Designing a nanobody against an Acidobacteriota response regulator

Let us begin with an asparagine. It sits on our target, a response regulator from an Acidobacteriota bacterium, just where a loop runs into a strand, and the starting nanobody reaches its backbone. Everything we will see, structures and effects on binding alike, comes from a model's predictions, with nothing measured.

Here is the target, which may be one domain of the protein: MGLRPSGCLLGRRRGSSVMERPTVLLVEDNRLLRWCVSCALNSGGCSVLAPETVEEALRLMPGQKFNVLVTDCRLTDGHDGFEILARIREQYPQISSILISAESDPQLTMRAQQAGFNVIIEKPCPVAEIVGAVHALAGVTP

And here is the starting nanobody: QVQLVESGGGLVQPGRSLRLSCAASGYTIKYLIMAWYRQAPGKQRELVASITSKGRANYADSVKGRFTISRDNGKNTVYLQMNSLKPEDTAVYYCNVINTNYWGQGTQVTVSS

Predicted complex (target, then binder):
Amino acid sequence: MGLRPSGCLLGRRRGSSVMERPTVLLVEDNRLLRWCVSCALNSGGCSVLAPETVEEALRLMPGQKFNVLVTDCRLTDGHDGFEILARIREQYPQISSILISAESDPQLTMRAQQAGFNVIIEKPCPVAEIVGAVHALAGVTP
Amino acid sequence: QVQLVESGGGLVQPGRSLRLSCAASGYTIKYLIMAWYRQAPGKQRELVASITSKGRANYADSVKGRFTISRDNGKNTVYLQMNSLKPEDTAVYYCNVINTNYWGQGTQVTVSS
């Protein structure tokens, strides 16, 4: 393998600042996309937990504080991002959330707003859009 | 922190138009779903319109076809064009980052003969 996937994997020194690094729960079951988004988020100054399954995501929630949920709308195991948000909000009712979707119909926007999502990002999208959205949300929510 | 400042309200006759503006500062709104709400005296605040980062808009049934939400990310500003105003549209109008506690001060719209 002569080339890395997009999103160069650079070690970022942990820096203390007045503002803590946003902690992101990333629920994406596509392995390559999960890796690329995680890399971009880390390089962009976030701490990322990217479980491979919904069950692992639910197991990781106790004892940790997440600022932002980033979830795919549809997951290959039959779960969807709406179910994930609902489950996570049982523990973190104030969590900020981003829905990533290949679907673009107007009813998705309404459903996402009613479910409590703050951002909808339509695929395909640059990874920088996800990183930018995470930082915007971390700035407006505790 | 995000600050949201609404402007453009006023007293107008039924059938006329107003354009509301919401200027954001502190953070960029370009990734966020932005919304307009209104609150009439003695009533709960209600969603009027929302717009995604890519410009997809949704409207309450009561304003559909008369109001248009739009955004100018370069100016970090959201707009609500209100046409064919009715007395029932009388309210304080608020701008909001959807599903957050970040609200503007509101701007009064009064539609009266």

Numbering is sequential along each chain, with no antibody scheme. Our asparagine is the target's Asn118, met by the binder's Ile33, Ile98 and Asn99. On one side, the binder's CDR2 faces target residues Thr109, Gln113 and Glu122. On the other, CDR1 lies along the target helix running from Glu129 to Gly139. Each trial modifies the current lead, the best design so far.

1. The first trial combines S50Y in CDR2 with N99V in CDR3, and the variant is predicted to perform far worse than the starting design. Originally, the binder's Ser50 hydrogen-bonds to the target's Gln113, while its Asn99 bonds to the target backbone at Gln113, Gly116 and Phe117. The model cannot place the variant reliably, so we have no new contacts to read. Valine has no polar side chain and tyrosine needs much more room than serine, so either substitution could be responsible.

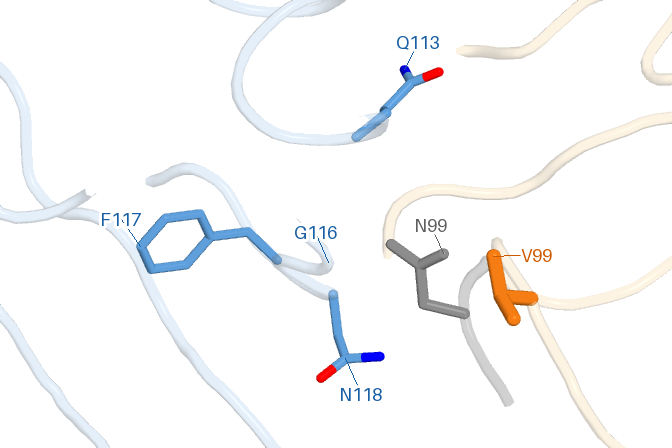
N99V, with the variant laid onto the earlier design's pose near Gln113, Gly116, Phe117 and Asn118, showing the old side chain in gray, the new one in orange and target residues in blue. The close-ups each come from a single predicted structure, whose polar contacts are dashed; some don't hold up in repeat predictions, and the text doesn't count them.

2. With R56H in CDR2, the predicted hold on the target is about as firm as the current lead's. The arginine forms a salt bridge with the target's Glu122 and bonds to the backbone of its Ser104, whereas the histidine finds no lasting partner. The binder's Thr52 also leaves target Thr109, while its Asn58 picks up target Met110. Perhaps that gain compensates, or perhaps the salt bridge contributes little. We keep the arginine.

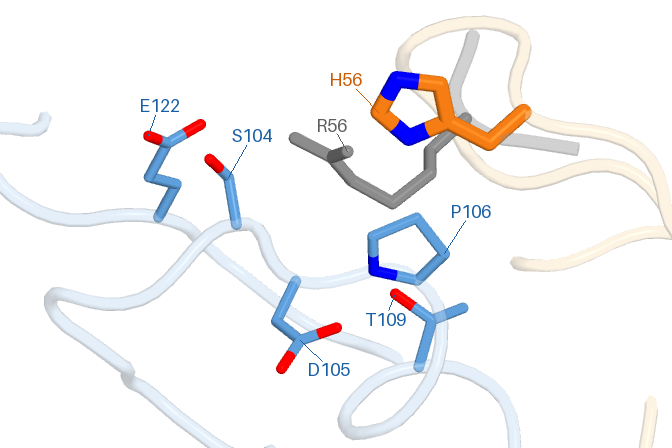
R56H, with target residues Ser104, Pro106, Thr109 and Glu122.

3. K54H in CDR2 and I98V in CDR3 together confer improved predicted binding over the current lead. The lysine only grazes the target's Glu129, but the histidine hydrogen-bonds to it and rests against target Glu122. Valine keeps the backbone bond to target Asn118 and shifts its packing from there to Gln113, while the binder's Leu47 and Asn58 gain contact with target Met110. A compact ring may fit between the glutamates better than a flexible lysine, though we cannot divide the credit. Both substitutions go forward.

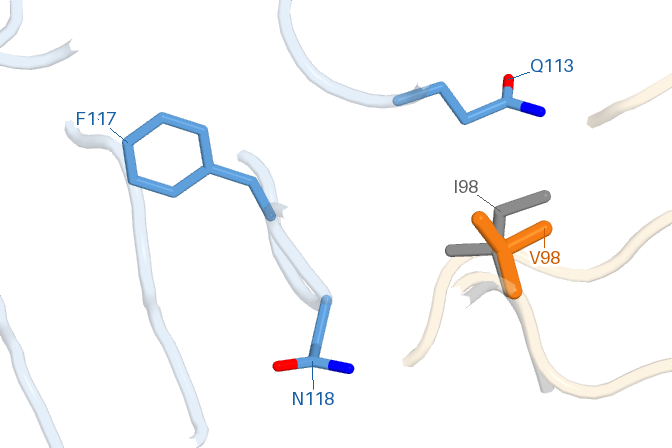
I98V, with target residues Gln113, Phe117 and Asn118.

4. After T52E in CDR2 and Y102F in CDR3, modelled binding drops sharply relative to the current lead. Threonine rests on the target's Thr109, while glutamate brings a negative charge close to the target's Glu122. Nearby, the binder's His54 loses its packing against Glu122, and its Arg56 loses the bond to target Ser104. Phenylalanine touches target Val140 just as tyrosine does, so charge repulsion is the likelier explanation.

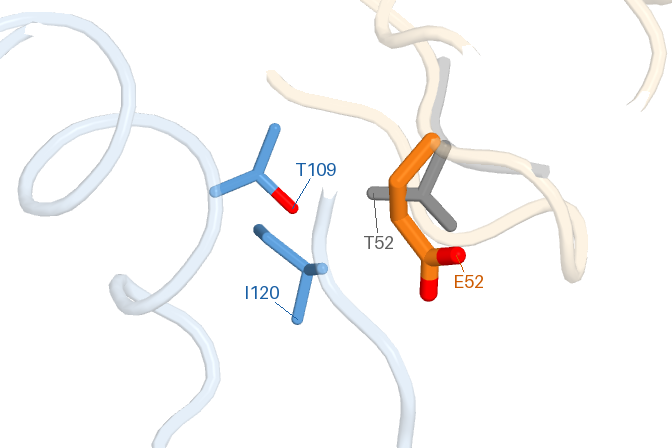
T52E, with target residues Thr109 and Ile120.

5. Next come T52Y and S53T, both in CDR2, and the prediction is reduced binding compared with the current lead. Tyrosine keeps the contact with target Thr109, adds Ile120 and hydrogen-bonds to Gln113. Threonine at binder position 53, like the serine, only brushes target Ile120 and Glu129. The binder's Leu47 loses target Met110, but the contacts do not really explain the decline. Notice that a side chain can touch more of the target without the design improving.

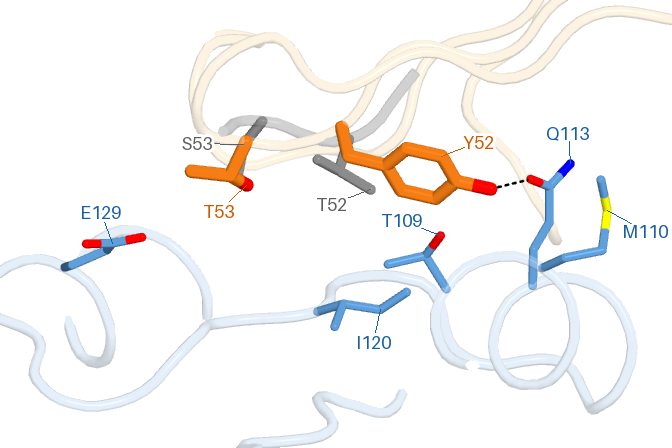
T52Y and S53T, with target residues Thr109, Gln113, Ile120 and Glu129.

6. N58L in CDR2 with Y102D in CDR3 amounts to a predicted improvement on the current lead. Leucine retains the asparagine's contacts with target Thr109 and Met110 and adds Pro106, a largely nonpolar patch that should suit it. Aspartate stays against target Val140, as the tyrosine did, and also hydrogen-bonds to both the side chain and backbone of Thr141. The binder's Asn101 gains a backbone bond to that threonine, and its Thr100 reaches Val140, although its Leu47 and Arg56 give up some contact. Either substitution could be helping, and both enter the current lead.

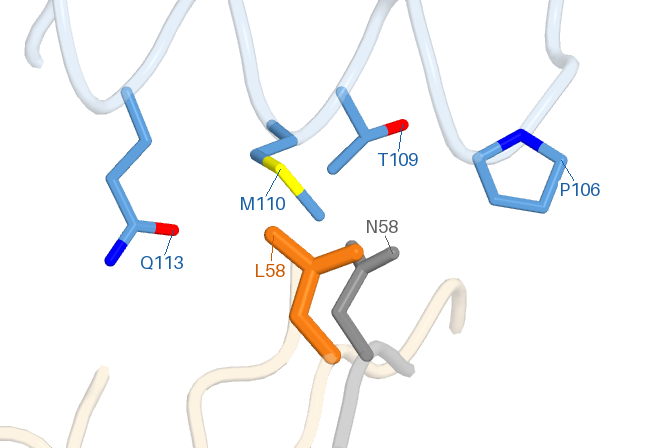
N58L, with target residues Pro106, Thr109 and Met110.

7. The variant carrying L32M in CDR1 and T52F in CDR2 is predicted to perform far worse than the current lead. Methionine covers target Ala136 and Leu137 just as leucine does. Phenylalanine presses against target Thr109 and Ile120, which the threonine now only skims. Around them, the binder's Arg56 loses its salt bridge and moves toward target Pro106, its Leu58 loses that proline, and its Ile33 loses target Val119. The ring may be displacing its neighbours, though the methionine could share the blame.

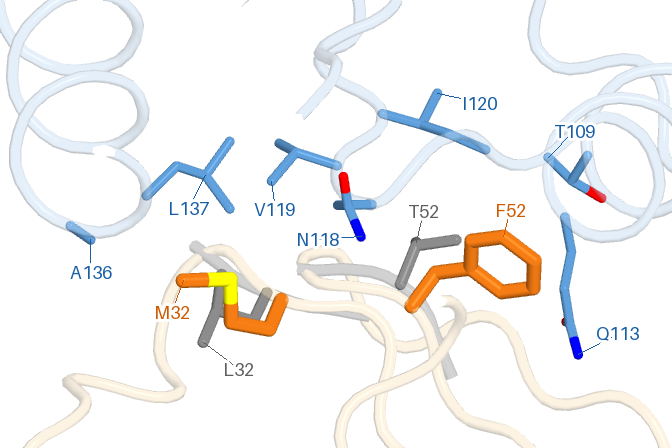
L32M and T52F, with target residues Thr109, Ile120, Ala136 and Leu137.

8. With V98Y and T100I in CDR3, the modelled hold is much looser than the current lead's. Tyrosine preserves the valine's contacts and adds a bond to the backbone of target Gln113, but the binder's Asn99 loses its own bonds to that backbone and to target Phe117. Isoleucine makes only glancing contact with target Val140, where the threonine sits snugly, and the binder's Leu58 slips off target Pro106. Plausibly, the added bulk unsettles the loop around Asn99.

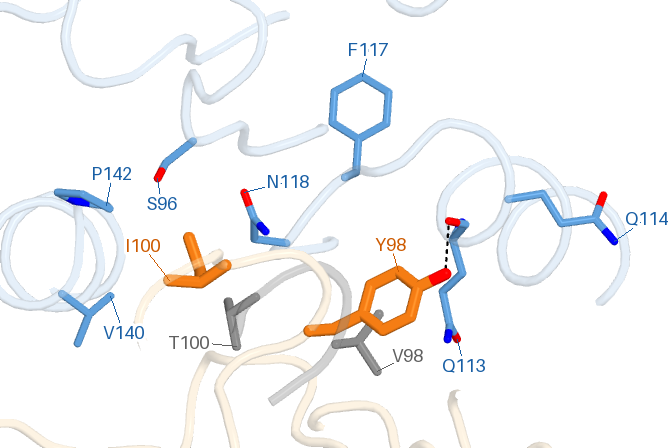
V98Y and T100I, with target residues Gln113, Phe117, Asn118 and Val140.

9. H54K in CDR2 with T100I in CDR3 confers diminished predicted binding relative to the current lead. Histidine bonds to target Glu129 and to the backbone of Glu122, while lysine scarcely reaches Glu122, despite its complementary charge. Isoleucine keeps contact with target Val140 this time, but the binder's Asn99 loses its backbone bond to target Asn118, and its Asn101 lets go of target Thr141. Both loops lose hydrogen bonds, so we cannot single out either substitution.

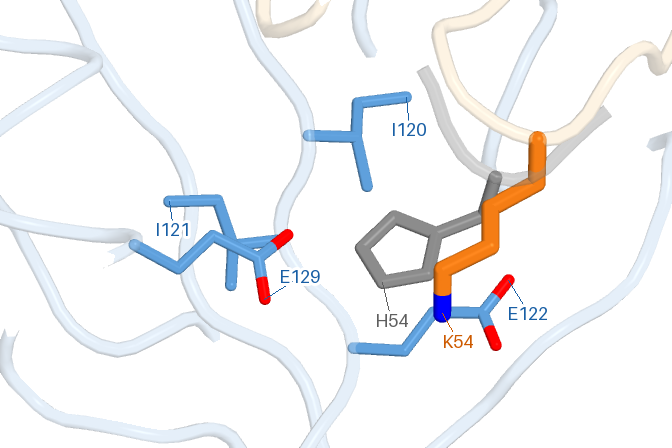
H54K, with target residues Ile120, Glu122 and Glu129.

10. After Y27N in CDR1, modelled binding rises above that of the current lead. Tyrosine lies against target Gly139 and Val140. Asparagine nestles against Ala136 and Gly139 and hydrogen-bonds to the backbone of Ala136, near the helix end, where carbonyl groups often lack partners. The binder's N-terminus joins in, with Gln1 bonding to target Thr141 and Val2 to the backbone of target Gly139. The smaller side chain probably lets it approach. This substitution acts alone, so it earns the credit, and we carry it forward.

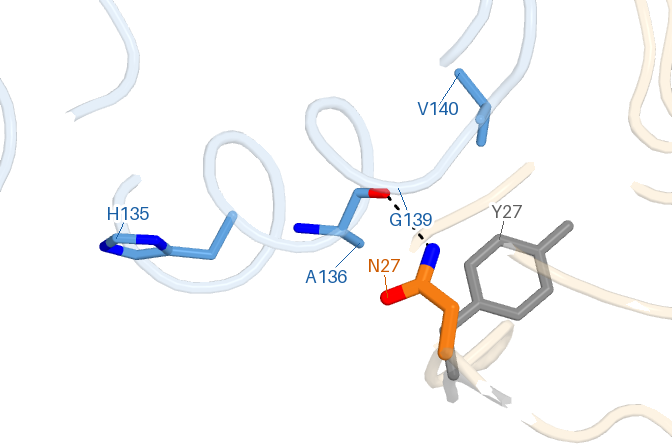
Y27N, with target residues Ala136, Gly139 and Val140.

11. We turn to N27P in CDR1 and S50H in CDR2, where the model calls for reduced binding against the current lead. Proline still touches target Gly139 but cannot donate the asparagine's bond to Ala136. Histidine trades the serine's hydrogen bond to target Gln113 for packing against Thr109 and Gln113, and the binder's Ile33 loses touch with that glutamine. Either missing bond might account for the result.

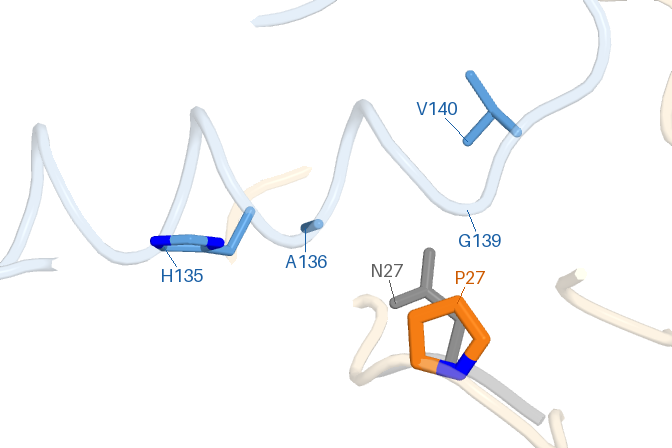
N27P, with target residues Ala136, Gly139 and Val140.

12. S50P in CDR2 with N101Y in CDR3 is a large predicted setback from the current lead. In the lead, the binder's Ser50 bonds to target Gln113, and its Asn101 to the backbone of target Thr141 and Pro142. The variant has no trustworthy modelled arrangement, so we can only speculate. Proline removes the hydroxyl and may distort the binder's strand, while tyrosine may fit poorly against the target's tail.

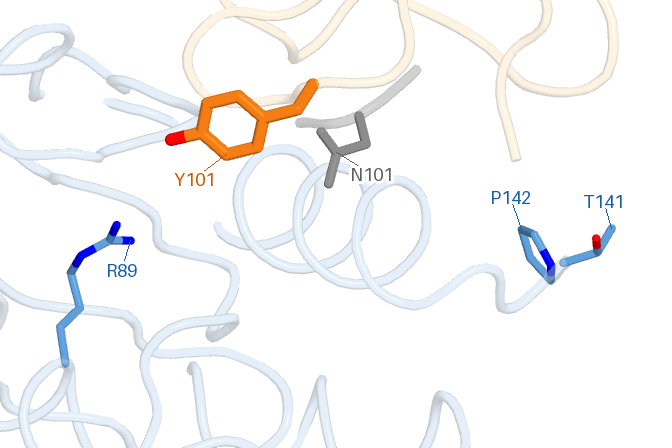
N101Y, with target residues Arg89, Thr141 and Pro142.

13. The variant with Y31P in CDR1 and R56K in CDR2 is expected to perform far worse than the current lead. Tyrosine spans target Glu129, Gly132 and Ala133, but proline reaches only Ala133. The binder's Asn27 loses its bond to target Ala136, and its Gln1 the bond to target Thr141. Lysine, like arginine, forms the salt bridge with target Glu122 and bonds to Ser104. Suspicion therefore falls on the proline, which may reshape CDR1.

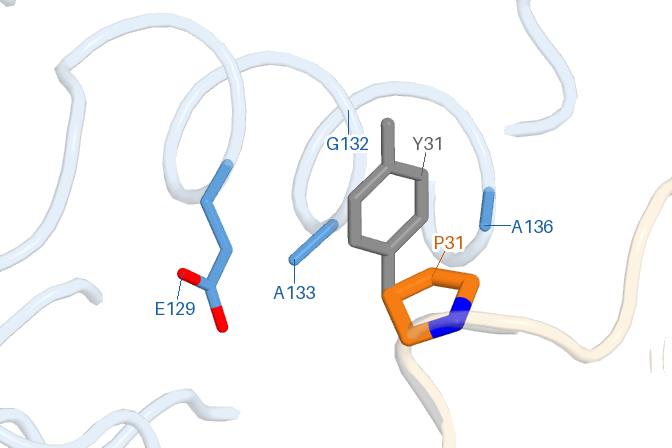
Y31P, with target residues Glu129, Gly132, Ala133 and Ala136.

14. With N27Y in CDR1 and R56S in CDR2, the predicted hold is looser than the current lead's. Tyrosine returns to target Gly139 and Val140, and the bonds made by the binder's Asn27, Gln1 and Val2 disappear. Serine gives up the arginine's salt bridge and hardly reaches target Ser104, while the binder's His54 loses its bond to the backbone of target Glu122. Undoing Y27N could explain the decline by itself, so the cost of the serine remains uncertain.

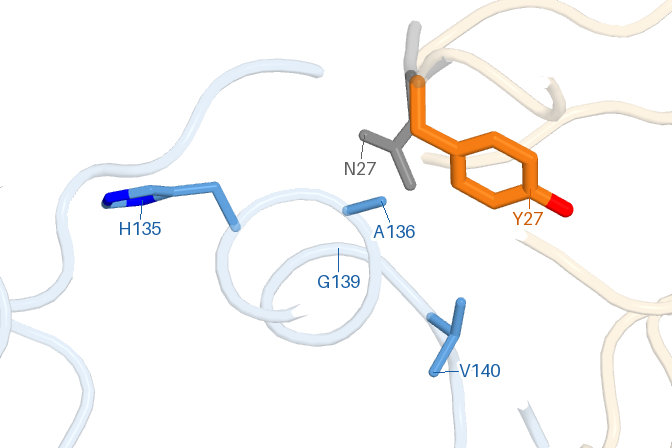
N27Y, with target residues Ala136, Gly139 and Val140.

15. N27Y in CDR1 with H54K in CDR2 confers greatly diminished predicted binding compared with the current lead. Tyrosine touches only target Val140, and again the bond to Ala136 and those from the binder's N-terminus are gone. Lysine merely grazes target Glu129, without the histidine's hydrogen bonds, and the binder's Arg56 loses its salt bridge and shifts toward target Asp105 and Pro106. Weakening both flanks at once may explain the size of the drop.

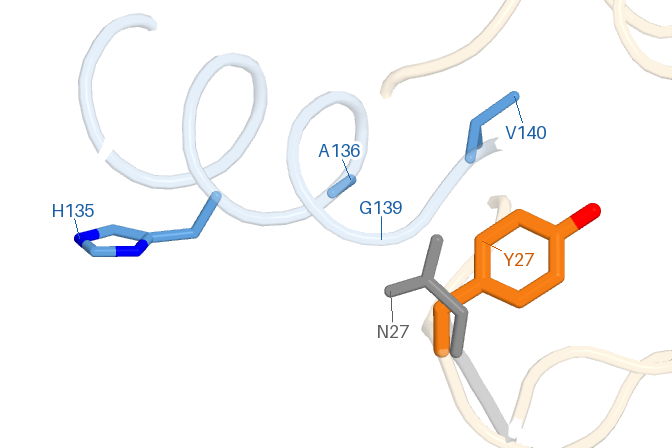
N27Y, with target residues His135, Ala136, Gly139 and Val140.

The best design overall comes from trial 10 and carries Y27N, K54H, N58L, I98V and Y102D. Its interface is modelled with confidence, and it is predicted to bind far better than the starting nanobody.

Here is its sequence: QVQLVESGGGLVQPGRSLRLSCAASGNTIKYLIMAWYRQAPGKQRELVASITSHGRALYADSVKGRFTISRDNGKNTVYLQMNSLKPEDTAVYYCNVVNTNDWGQGTQVTVSS

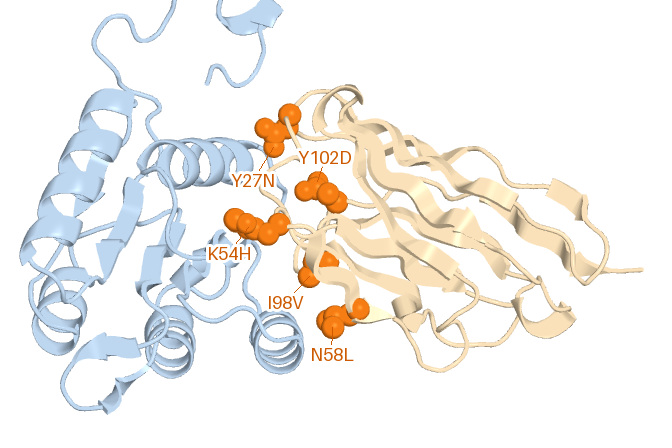
The final complex, with the target in pale blue, the binder in pale orange and the side chains that differ from the start as orange spheres.

So what does this target want? At the centre, the predictions favor backbone bonds to its Asn118 from binder Ile33 and a compact Val98, with binder Asn99 bonding to the neighbouring backbone and a small hydroxyl at position 50 for target Gln113. Along the target's last helix, they favor binder Tyr31 and Leu32 for packing, and asparagine at 27 for the backbone near the helix end, the one gain traced to a single substitution. The target's tail, around Thr141, appears to suit binder Asn101 and Asp102. In CDR2, the favored design offers histidine at 54 to the target's glutamates and leucine at 58 to its Pro106 and Met110, while the salt bridge from binder position 56 looks negotiable.

The warnings all come from paired substitutions, so treat them as tentative. On the binder, the predictions argue against negative charge at 52, aromatic bulk at 50, 52, 98 or 101, proline at 27, 31 or 50, lysine at 54, valine at 99 and isoleucine at 100. Above all, they favor modestly sized side chains that bond to the target's exposed backbone and leave their neighbours' contacts in place.